The target is a Rap1a immunity protein domain-containing protein from Gammaproteobacteria, possibly a single domain of it: MKKIMLIAVLCFSTPFVFASGHDLLDEEACKETKEGIGYFLGVADYLFKENEKNNTRMQTEEERKANEEELLGGAIAFSQLAANYSTVYEVWCKD

The starting binder is an antibody Fv with a heavy and a light chain: VH: QVQLVQSGAEVKKPGSSVKVSCKASGYAIKYFTMHWVRQAPGQGLEWMGIIYVYFGEAYYNQRFKGRVTITADESTSTAYMELSSLRSEDTAVYYCARGSVKFGAILYWGQGTLVTVSS VL: DIVMTQTPLSLSVTPGQPASISCRSSQSLLDSNGNNALHWYLQKPGQSPQLLIYKASNRLSGVPDRFSGSGSGTDFTLKISRVEAEDVGVYYCMQTLGTPYTFGQGTKLEIK

The two are predicted to dock like this:
């Protein structure tokens, strides 16, 4: 089940994942967190590369800027998600 | 450059199924969500479901009670929506639509596919 | 399900005059990042819907500045400062806070 990642992908409104009491995140949550980091980095890499292509297309500056807003904005957002989830993993999944 | 091109109009009998295709170009579908939305003649928009293509996981509006199946084939850049046990109330234009994480919203729409269900 | 209620359902406007469309949700659309998961679409006659405003108040690139969105929580407004003939169509609000995602009923805008 990938509810944590699905919420993050659609809304960018990721609640902090919290462990209750003294416990680390359980094994399933930690596995999902790690898979999520890999996914976020893959999307960010794709979007950065697409923006490089966008900078070299024959198009108006208005068209280039509109595409850049989605591509670069998305790439930055996914980079931030990867960093945030990496912190969660380091704090709550490493013994 | 992002384009979503859907399969052609269909006429179906009650009780049958329909499968609408949505061919994406101008981006890699693996990294985006695809939504399906329908619109009955003269009516508003109704969200049917979403697929997260990277994970192959789909989530549905429970209103359809398991009659809808959303899939995608990354190798052909095509998403599919299948609606079974068709009723006359299912007569509608069916849209595929790509989400955008930056905007948190549906951004690009296919041209729509009219499905008519009649005896 | 989050219910989205639009008013009015129909609007007839003299060219050059303002128009205002209200959208109310059955629960707050404010997300944990402080964004309202509320978006405005226009469906022109015979066309697919197109995004105008995302996250309540952000105008998509290429959308004329006579369109503006406002509101937070449960009450949202789309305003057109000076209606033009090309603005004819049906306006929908949509929430993306929680599944199933839901639309308002639509507001048909016509020129008088």
């Amino acid at each position: 089940m990938k509810k944590i990642m699905l919420i993050a992908v659609l809304c960018f409104s990721t609640p902090f994942v919290f462990a209750s009491g003294h416990d680390l995140l359980d094994e399933e949550a930690c596995k999902e967190t790690k898979e999520g980091i890999g996914y976020f980095l893959g999307v960010a890499d794709y979007l950065f590369k697409e923006n490089e292509k966008n900078n070299t297309r024959m198009q108006t500056e208005e068209e280039r800027k509109a595409n850049e807003e989605e591509l670069l904005g998305g790439a930055i957002a996914f980079s931030q998600l990867a960093a945030n989830y990496s912190t969660v993993y380091e704090v709550w999944c490493k013994d | 450059q992002v384009q979503l091109v859907q399969s052609g109009a269909e006429v179906k009998k009650p009780g049958s199924s329909v499968k609408v295709s949505c061919k994406a170009s101008g981006y890699a579908i693996k990294y985006f969500t695809m939504h399906w939305v329908r619109q009955a003649p003269g009516q508003g928009l109704e969200w049917m479901g979403i697929i997260y293509v990277y994970f192959g996981e789909a989530y549905y509006n429970q209103r359809f009670k398991g009659r809808v199946t959303i899939t995608a084939d990354e190798s052909t850049s095509t998403a599919y929506m299948e609606l079974s046990s068709l009723r006359s109330e299912d007569t509608a234009v069916y849209y595929c639509a790509r989400g955008s994480v930056k905007f948190g919203a549906i951004l690009y729409w296919g041209q729509g596919t009219l499905v008519t269900v009649s005896s | 399900d989050i219910v989205m209620t639009q008013t009015p359902l129909s609007l007839s406007v003299t060219p050059g005059q303002p128009a205002s469309i209200s959208c109310r949700s059955s629960q707050s659309l404010l997300d944990s990042n402080g964004n309202n998961a509320l978006h405005w679409y226009l469906q022109k006659p015979g066309q697919s819907p197109q995004l105008l405003i995302y996250k309540a108040s952000n105008r998509l690139s290429g959308v004329p500045d006579r369109f503006s969105g406002s509101g937070s929580g449960t009450d949202f407004t789309l305003k057109i400062s000076r209606v033009e003939a090309e603005d004819v169509g049906v306006y929908y609000c949509m929430q993306t806070l929680g599944t199933p995602y839901t639309f308002g009923q639509g507001t048909k805008l016509e020129i008088k």

The site is mostly helical. It offers a hydrophobic surface that includes L6, V9, L10, Y39, V43, Y46, L47 and F78, an acidic pair, E69 and E70, and a loop from C11 to P15. Binder residues are always marked heavy or light, and unmarked residues belong to the target. Numbering is sequential along each chain. All structures and effects here come from computation, and none from experiment.

## Candidate 1

Heavy R98 forms a salt bridge with E70, heavy L107 grazes E70, and light D31 grazes S13. How does a candidate with heavy R98F, heavy L107N and light D31S fare against the start?

Result: It is predicted to fare far worse, and the start remains the working design. No reliable pose emerges. Losing the salt bridge is a plausible cause, but the three mutations cannot be separated.

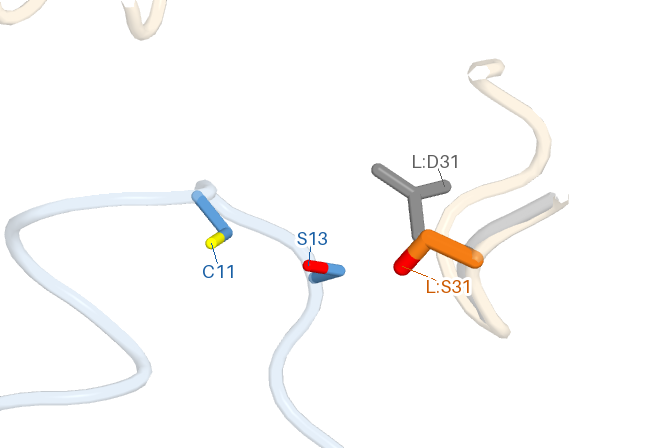
Light D31S laid onto the earlier pose near C11 and S13, with the old side chain gray, the new one orange and target residues blue. Dashes in these pictures mark polar contacts in a single prediction; only those that persist from model to model count as bonds in the text.

## Candidate 2

Heavy K102, in CDR-H3, lies against E69, E70 and G73. Does heavy K102A compromise binding?

Result: No, predicted binding strengthens, and the mutation joins the working design. Alanine retains E70 and G73 and gives up E69. The lysine makes no salt bridge despite its acidic neighbours, so a small side chain probably fits this helix face at less cost.

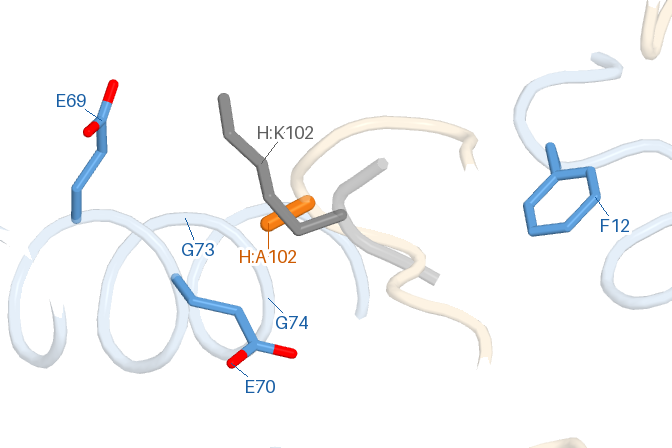
Heavy K102A beside E69, E70 and G73.

## Candidate 3

Heavy A28, in CDR-H1, touches Y46 and makes a backbone hydrogen bond to it, while heavy V101, in CDR-H3, rests on F78. What is the binding consequence of heavy A28N with heavy V101P?

Result: Predicted binding is enhanced, and both are carried forward. Each position keeps its contacts, and light D31 settles against S13. Proline may stiffen the loop in a useful shape, though the contacts do not show which mutation helps.

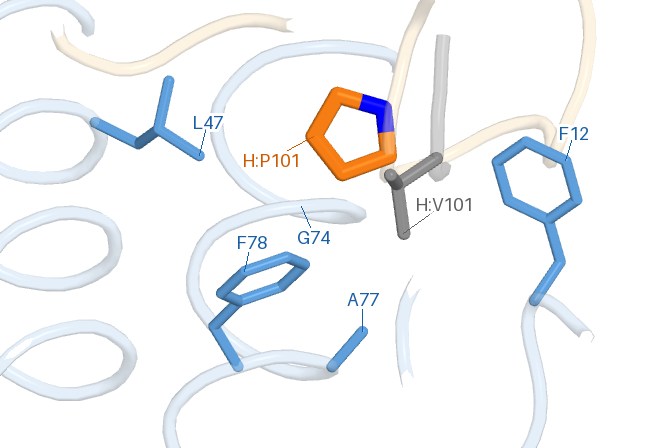
Heavy V101P with L47, G74 and F78.

## Candidate 4

Heavy S100, in CDR-H3, sits against E70 and hydrogen bonds to it. What is the call on heavy S100R: keep, cut or indifferent?

Result: Cut; computed binding worsens sharply. Arginine touches E70 without a hydrogen bond or salt bridge. The pose shifts, taking heavy A102 off E70 and G73, and heavy F103 off E69. Compact size seems to matter more here than complementary charge.

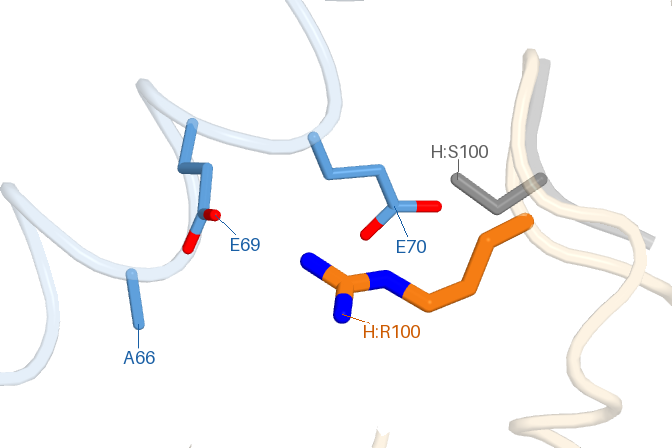
Heavy S100R near A66, E69 and E70.

## Candidate 5

Heavy Y59, in CDR-H2, contacts L6, heavy R98 pairs with E70, and heavy P101 meets F78. Could heavy Y59R, heavy R98F and heavy P101G together weaken the interaction?

Result: Yes, they are predicted to weaken it greatly, leaving no dependable pose. Both candidates containing heavy R98F fare badly, which points to the salt bridge without isolating it. Glycine may also loosen CDR-H3.

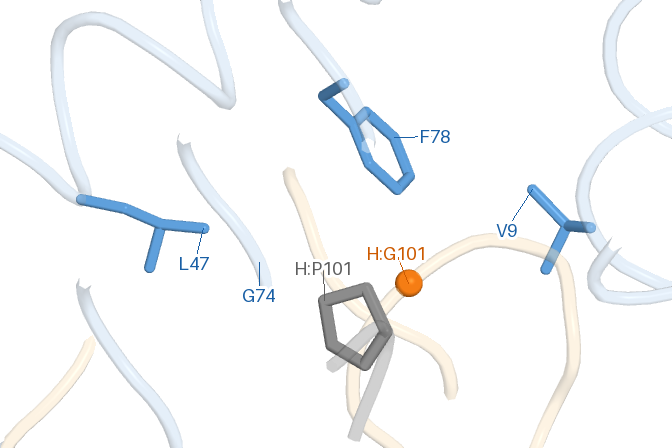
Heavy P101G laid onto the earlier pose near L47, G74 and F78.

## Candidate 6

Heavy Y54, in CDR-H2, leans on Y39. How does heavy Y54K fare against the working design?

Result: It fares far worse in the prediction. Lysine still reaches Y39 and heavy E57 picks up L6, but heavy F32 loses Y46. A flexible, charged chain is probably a poor substitute for a broad ring against the target's tyrosine.

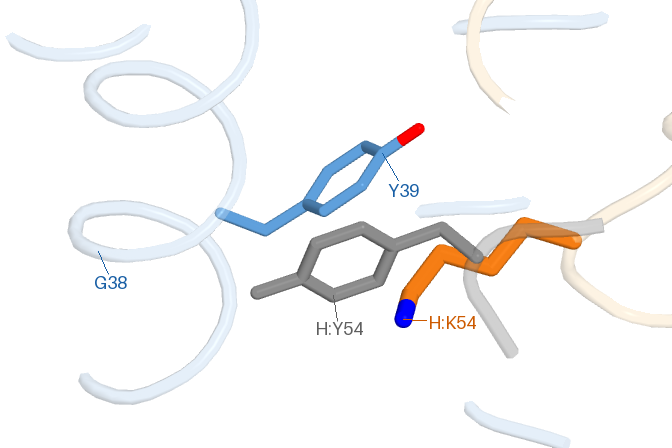
Heavy Y54K beside G38 and Y39.

## Candidate 7

In CDR-H3, heavy P101 contacts F78, heavy A102 contacts E70 and G73, and heavy F103 covers E69 and E70. Do heavy P101Y, heavy A102T and heavy F103K compromise binding?

Result: Yes, modelled binding is compromised. Tyrosine keeps F78, threonine adds a hydrogen bond to E70, and lysine forms a salt bridge with it. However, the phenylalanine's packing is gone, heavy S100 and heavy L107 no longer press on E70, and heavy F32 loses L47. The new polar bonds apparently do not repay the looser fit.

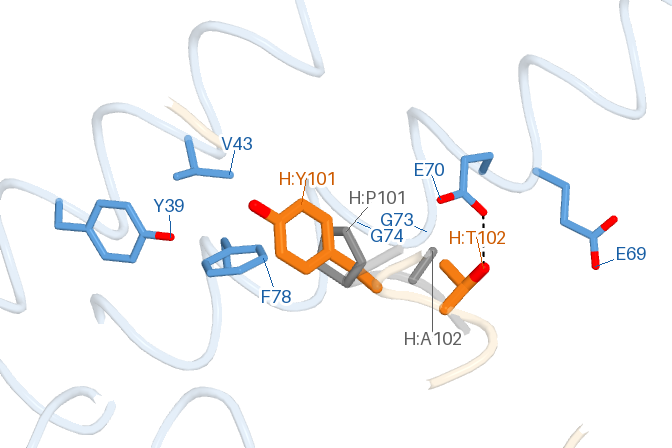
Heavy P101Y and heavy A102T with E70, G73 and F78.

## Candidate 8

Heavy F55, in CDR-H2, lies against M5 and Y39, and light D31, in CDR-L1, against S13. What do heavy F55D and light D31Q mean for binding?

Result: Predicted binding is greatly reduced, and the binder cannot be placed reliably. A carboxylate facing hydrophobic partners is a likely penalty, although the light mutation may contribute.

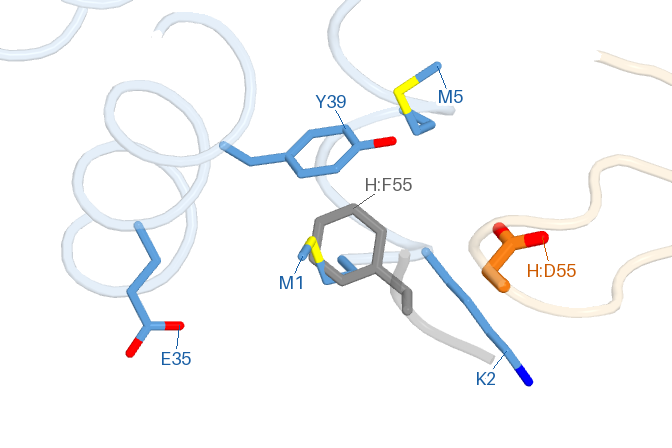
Heavy F55D near M5, E35 and Y39.

## Candidate 9

In CDR-H1, heavy Y31 covers G42, V43 and Y46, while heavy F32 meets Y46 and L47. Is the pair heavy Y31H and heavy F32L one to keep, cut or treat as indifferent?

Result: Cut; expected binding falls steeply. Histidine holds V43 and Y46 but loses G42, and leucine finds no lasting contact. The larger rings seem better able to span this helix.

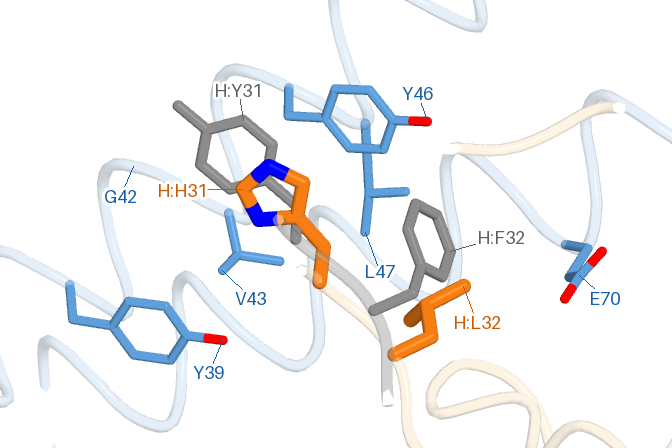
Heavy Y31H and heavy F32L with G42, V43, Y46 and L47.

## Candidate 10

Heavy I50, in CDR-H2, only brushes L10, while heavy S100 hydrogen bonds to E70. Could heavy I50L with heavy S100H weaken the interaction?

Result: Yes, severe weakening is predicted, with no trustworthy pose. Histidine may crowd the space beside E70, as arginine may in candidate 4, but the leucine's share is unknown.

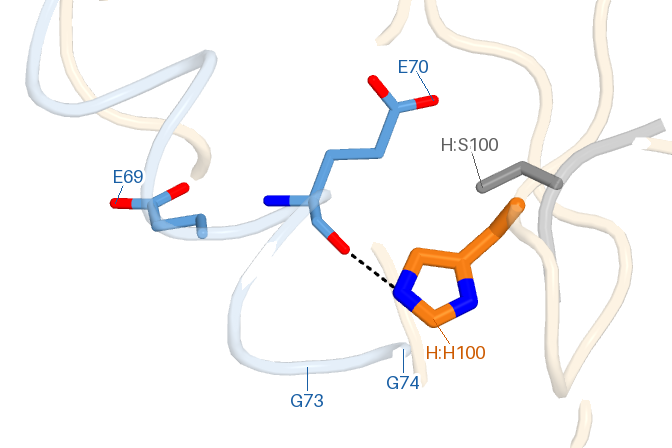
Heavy S100H near E69, E70, G73 and G74.

## Candidate 11

Heavy Y31 spans G42, V43 and Y46, and heavy Y59 contacts L6. Light Y101, in CDR-L3, touches L10 and F12 and hydrogen bonds to the L10 backbone. How does the combination of heavy Y31L, heavy Y59I and light Y101W fare?

Result: It is computed to fare far worse. Leucine gains a backbone hydrogen bond to Y39 but loses G42, and isoleucine leaves L6 and merely skims L10. Tryptophan keeps only the packing against L10, and light S32 loses its hydrogen bond to the T14 backbone. Several losses probably add up.

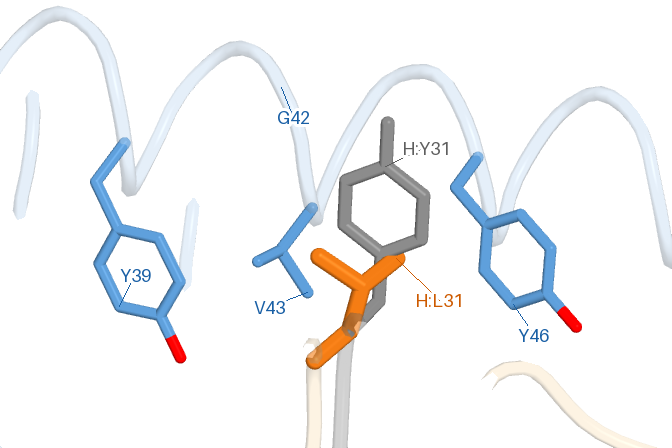
Heavy Y31L with Y39, G42, V43 and Y46.

## Candidate 12

Heavy N28 rests on Y46 and hydrogen bonds to it through its own backbone. Does heavy N28P compromise binding?

Result: Yes, predicted binding is badly compromised, and no convincing pose remains. Alanine and asparagine both support the backbone bond. Proline lacks an amide hydrogen and restricts the backbone, so it may break that bond or distort CDR-H1.

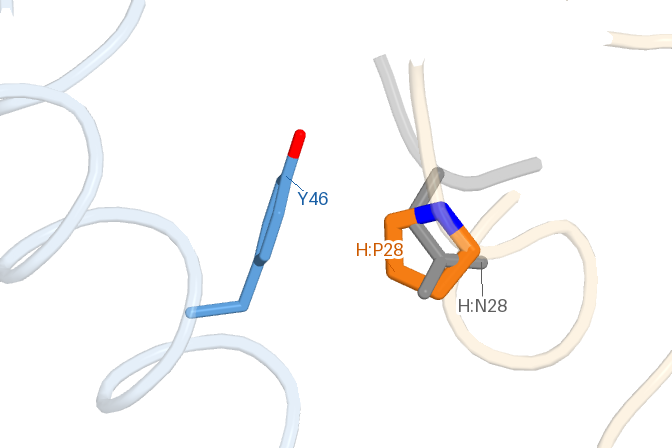
Heavy N28P beside Y46.

## Candidate 13

Heavy T33, in CDR-H1, has no stable target contact. Heavy Y52, in CDR-H2, touches L6, V9 and L10 and hydrogen bonds to the L10 backbone, while heavy F55 meets M5 and Y39. What is the consequence of heavy T33R, heavy Y52W and heavy F55Q?

Result: Modelled binding is much reduced. With no reliable pose, contacts cannot explain the loss. Added bulk and a second polar replacement for heavy F55 are both suspects.

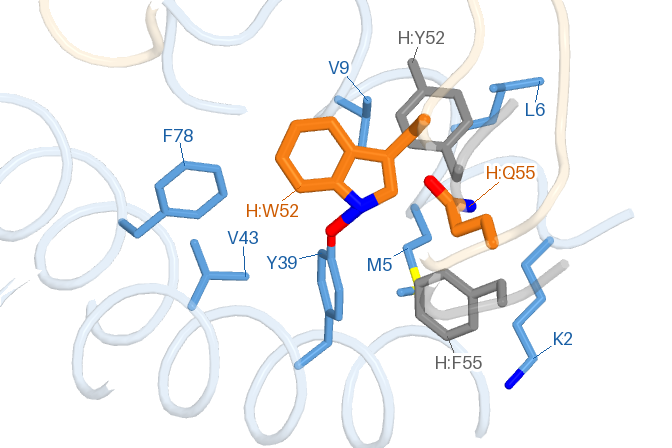
Heavy Y52W and heavy F55Q near M5, L6, V9 and Y39.

## Candidate 14

Heavy Y27, in CDR-H1, grazes Y46, heavy F103 covers E69 and E70, and light G98, in CDR-L3, has no persistent contact. What is the call on heavy Y27H, heavy F103Y and light G98Q: keep, cut or indifferent?

Result: Keep; predicted binding improves, and all three enter the working design. Tyrosine preserves the ring packing and hydrogen bonds to E69, while light Y54 loses its own bond to that residue. Heavy P101 gains L47. The histidine and glutamine only brush Y46 and C11, respectively, so the new hydroxyl is an attractive explanation, though it is not tested alone.

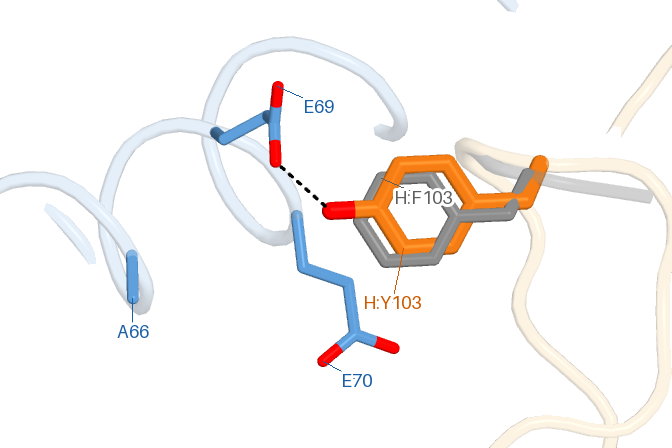
Heavy F103Y with A66, E69 and E70.

## Candidate 15

Heavy F55 now contacts Y39, heavy P101 nestles among L47, G74 and F78, and heavy L107 rests on E70. Could heavy F55I, heavy P101L and heavy L107H weaken the interaction?

Result: Yes, a large loss is expected, and the pose becomes uncertain. The first two replacements remain hydrophobic, so shape may matter as well, unless the histidine is responsible.

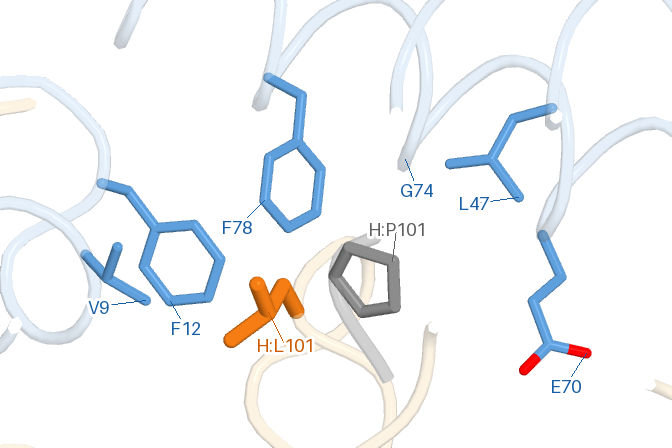
Heavy P101L among L47, G74 and F78.

## Candidate 16

Heavy A105, in CDR-H3, skims F12, while light Y101 lies on L10 and hydrogen bonds to its backbone. How does heavy A105V with light Y101D fare against the working design?

Result: It is predicted to fare worse. Neither new residue holds a steady contact, and heavy P101 loses G74. Aspartate is probably too short and polar to replace tyrosine against L10.

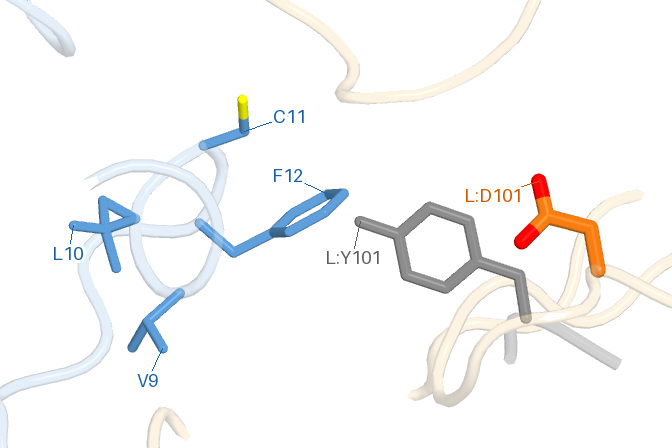
Light Y101D near V9, L10, C11 and F12.

## Candidate 17

Heavy Y54 leans on Y39, and heavy G104, in CDR-H3, lightly touches F12. Do heavy Y54W and heavy G104R compromise binding?

Result: Yes, computed binding suffers greatly. Tryptophan keeps Y39, and arginine reaches C11 and F12, hydrogen bonding to the C11 backbone. The pose shifts: light Y54 regains its bond to E69, but heavy Y31 loses G42 and heavy P101 loses L47. The extra bulk seems to displace the binder from a better fit.

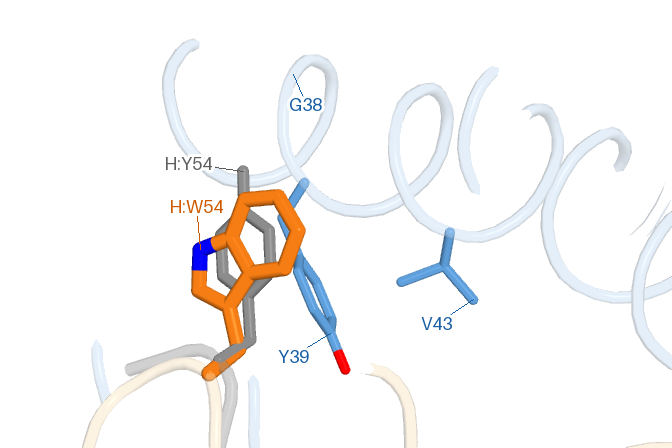
Heavy Y54W beside G38, Y39 and V43.

## The resulting design

The best design overall is candidate 14: VH: QVQLVQSGAEVKKPGSSVKVSCKASGHNIKYFTMHWVRQAPGQGLEWMGIIYVYFGEAYYNQRFKGRVTITADESTSTAYMELSSLRSEDTAVYYCARGSPAYGAILYWGQGTLVTVSS VL: DIVMTQTPLSLSVTPGQPASISCRSSQSLLDSNGNNALHWYLQKPGQSPQLLIYKASNRLSGVPDRFSGSGSGTDFTLKISRVEAEDVGVYYCMQTLQTPYTFGQGTKLEIK

It carries heavy Y27H, heavy A28N, heavy V101P, heavy K102A, heavy F103Y and light G98Q. Its predicted binding is far better than that of the start, and its interface is modelled with confidence.

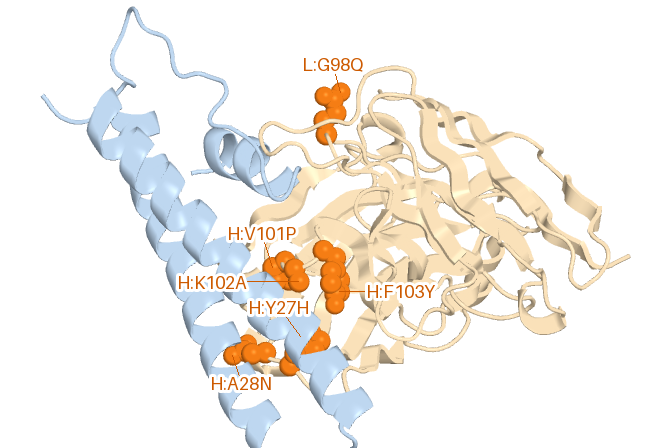
The whole final complex, with the target pale blue, the binder pale orange and side chains that differ from the start as orange spheres.

## What the predictions favor

On the hydrophobic surface, the predictions favor aromatic rings: heavy Y31 and heavy F32 around Y46, heavy Y54 and heavy F55 on Y39, and heavy Y52, heavy Y59 and light Y101 on V9, L6 and L10, respectively. Of these, only heavy Y54 is tested alone. Heavy position 28 appears to need a backbone able to hydrogen bond to Y46.

Around the acidic pair, they favor a closely fitted CDR-H3. Heavy R98 supplies a salt bridge and the small heavy S100 a hydrogen bond to E70. Heavy P101 fits among L47, G74 and F78, the compact heavy A102 lies against G73, and heavy Y103 offers E69 both a ring and a hydroxyl.

They disfavor proline at heavy 28, bulky residues at heavy 100, and combinations that strip rings from the hydrophobic surface. Extra positive charge near the glutamates brings no predicted benefit in these candidates, and new polar bonds are a poor trade when they cost existing packing.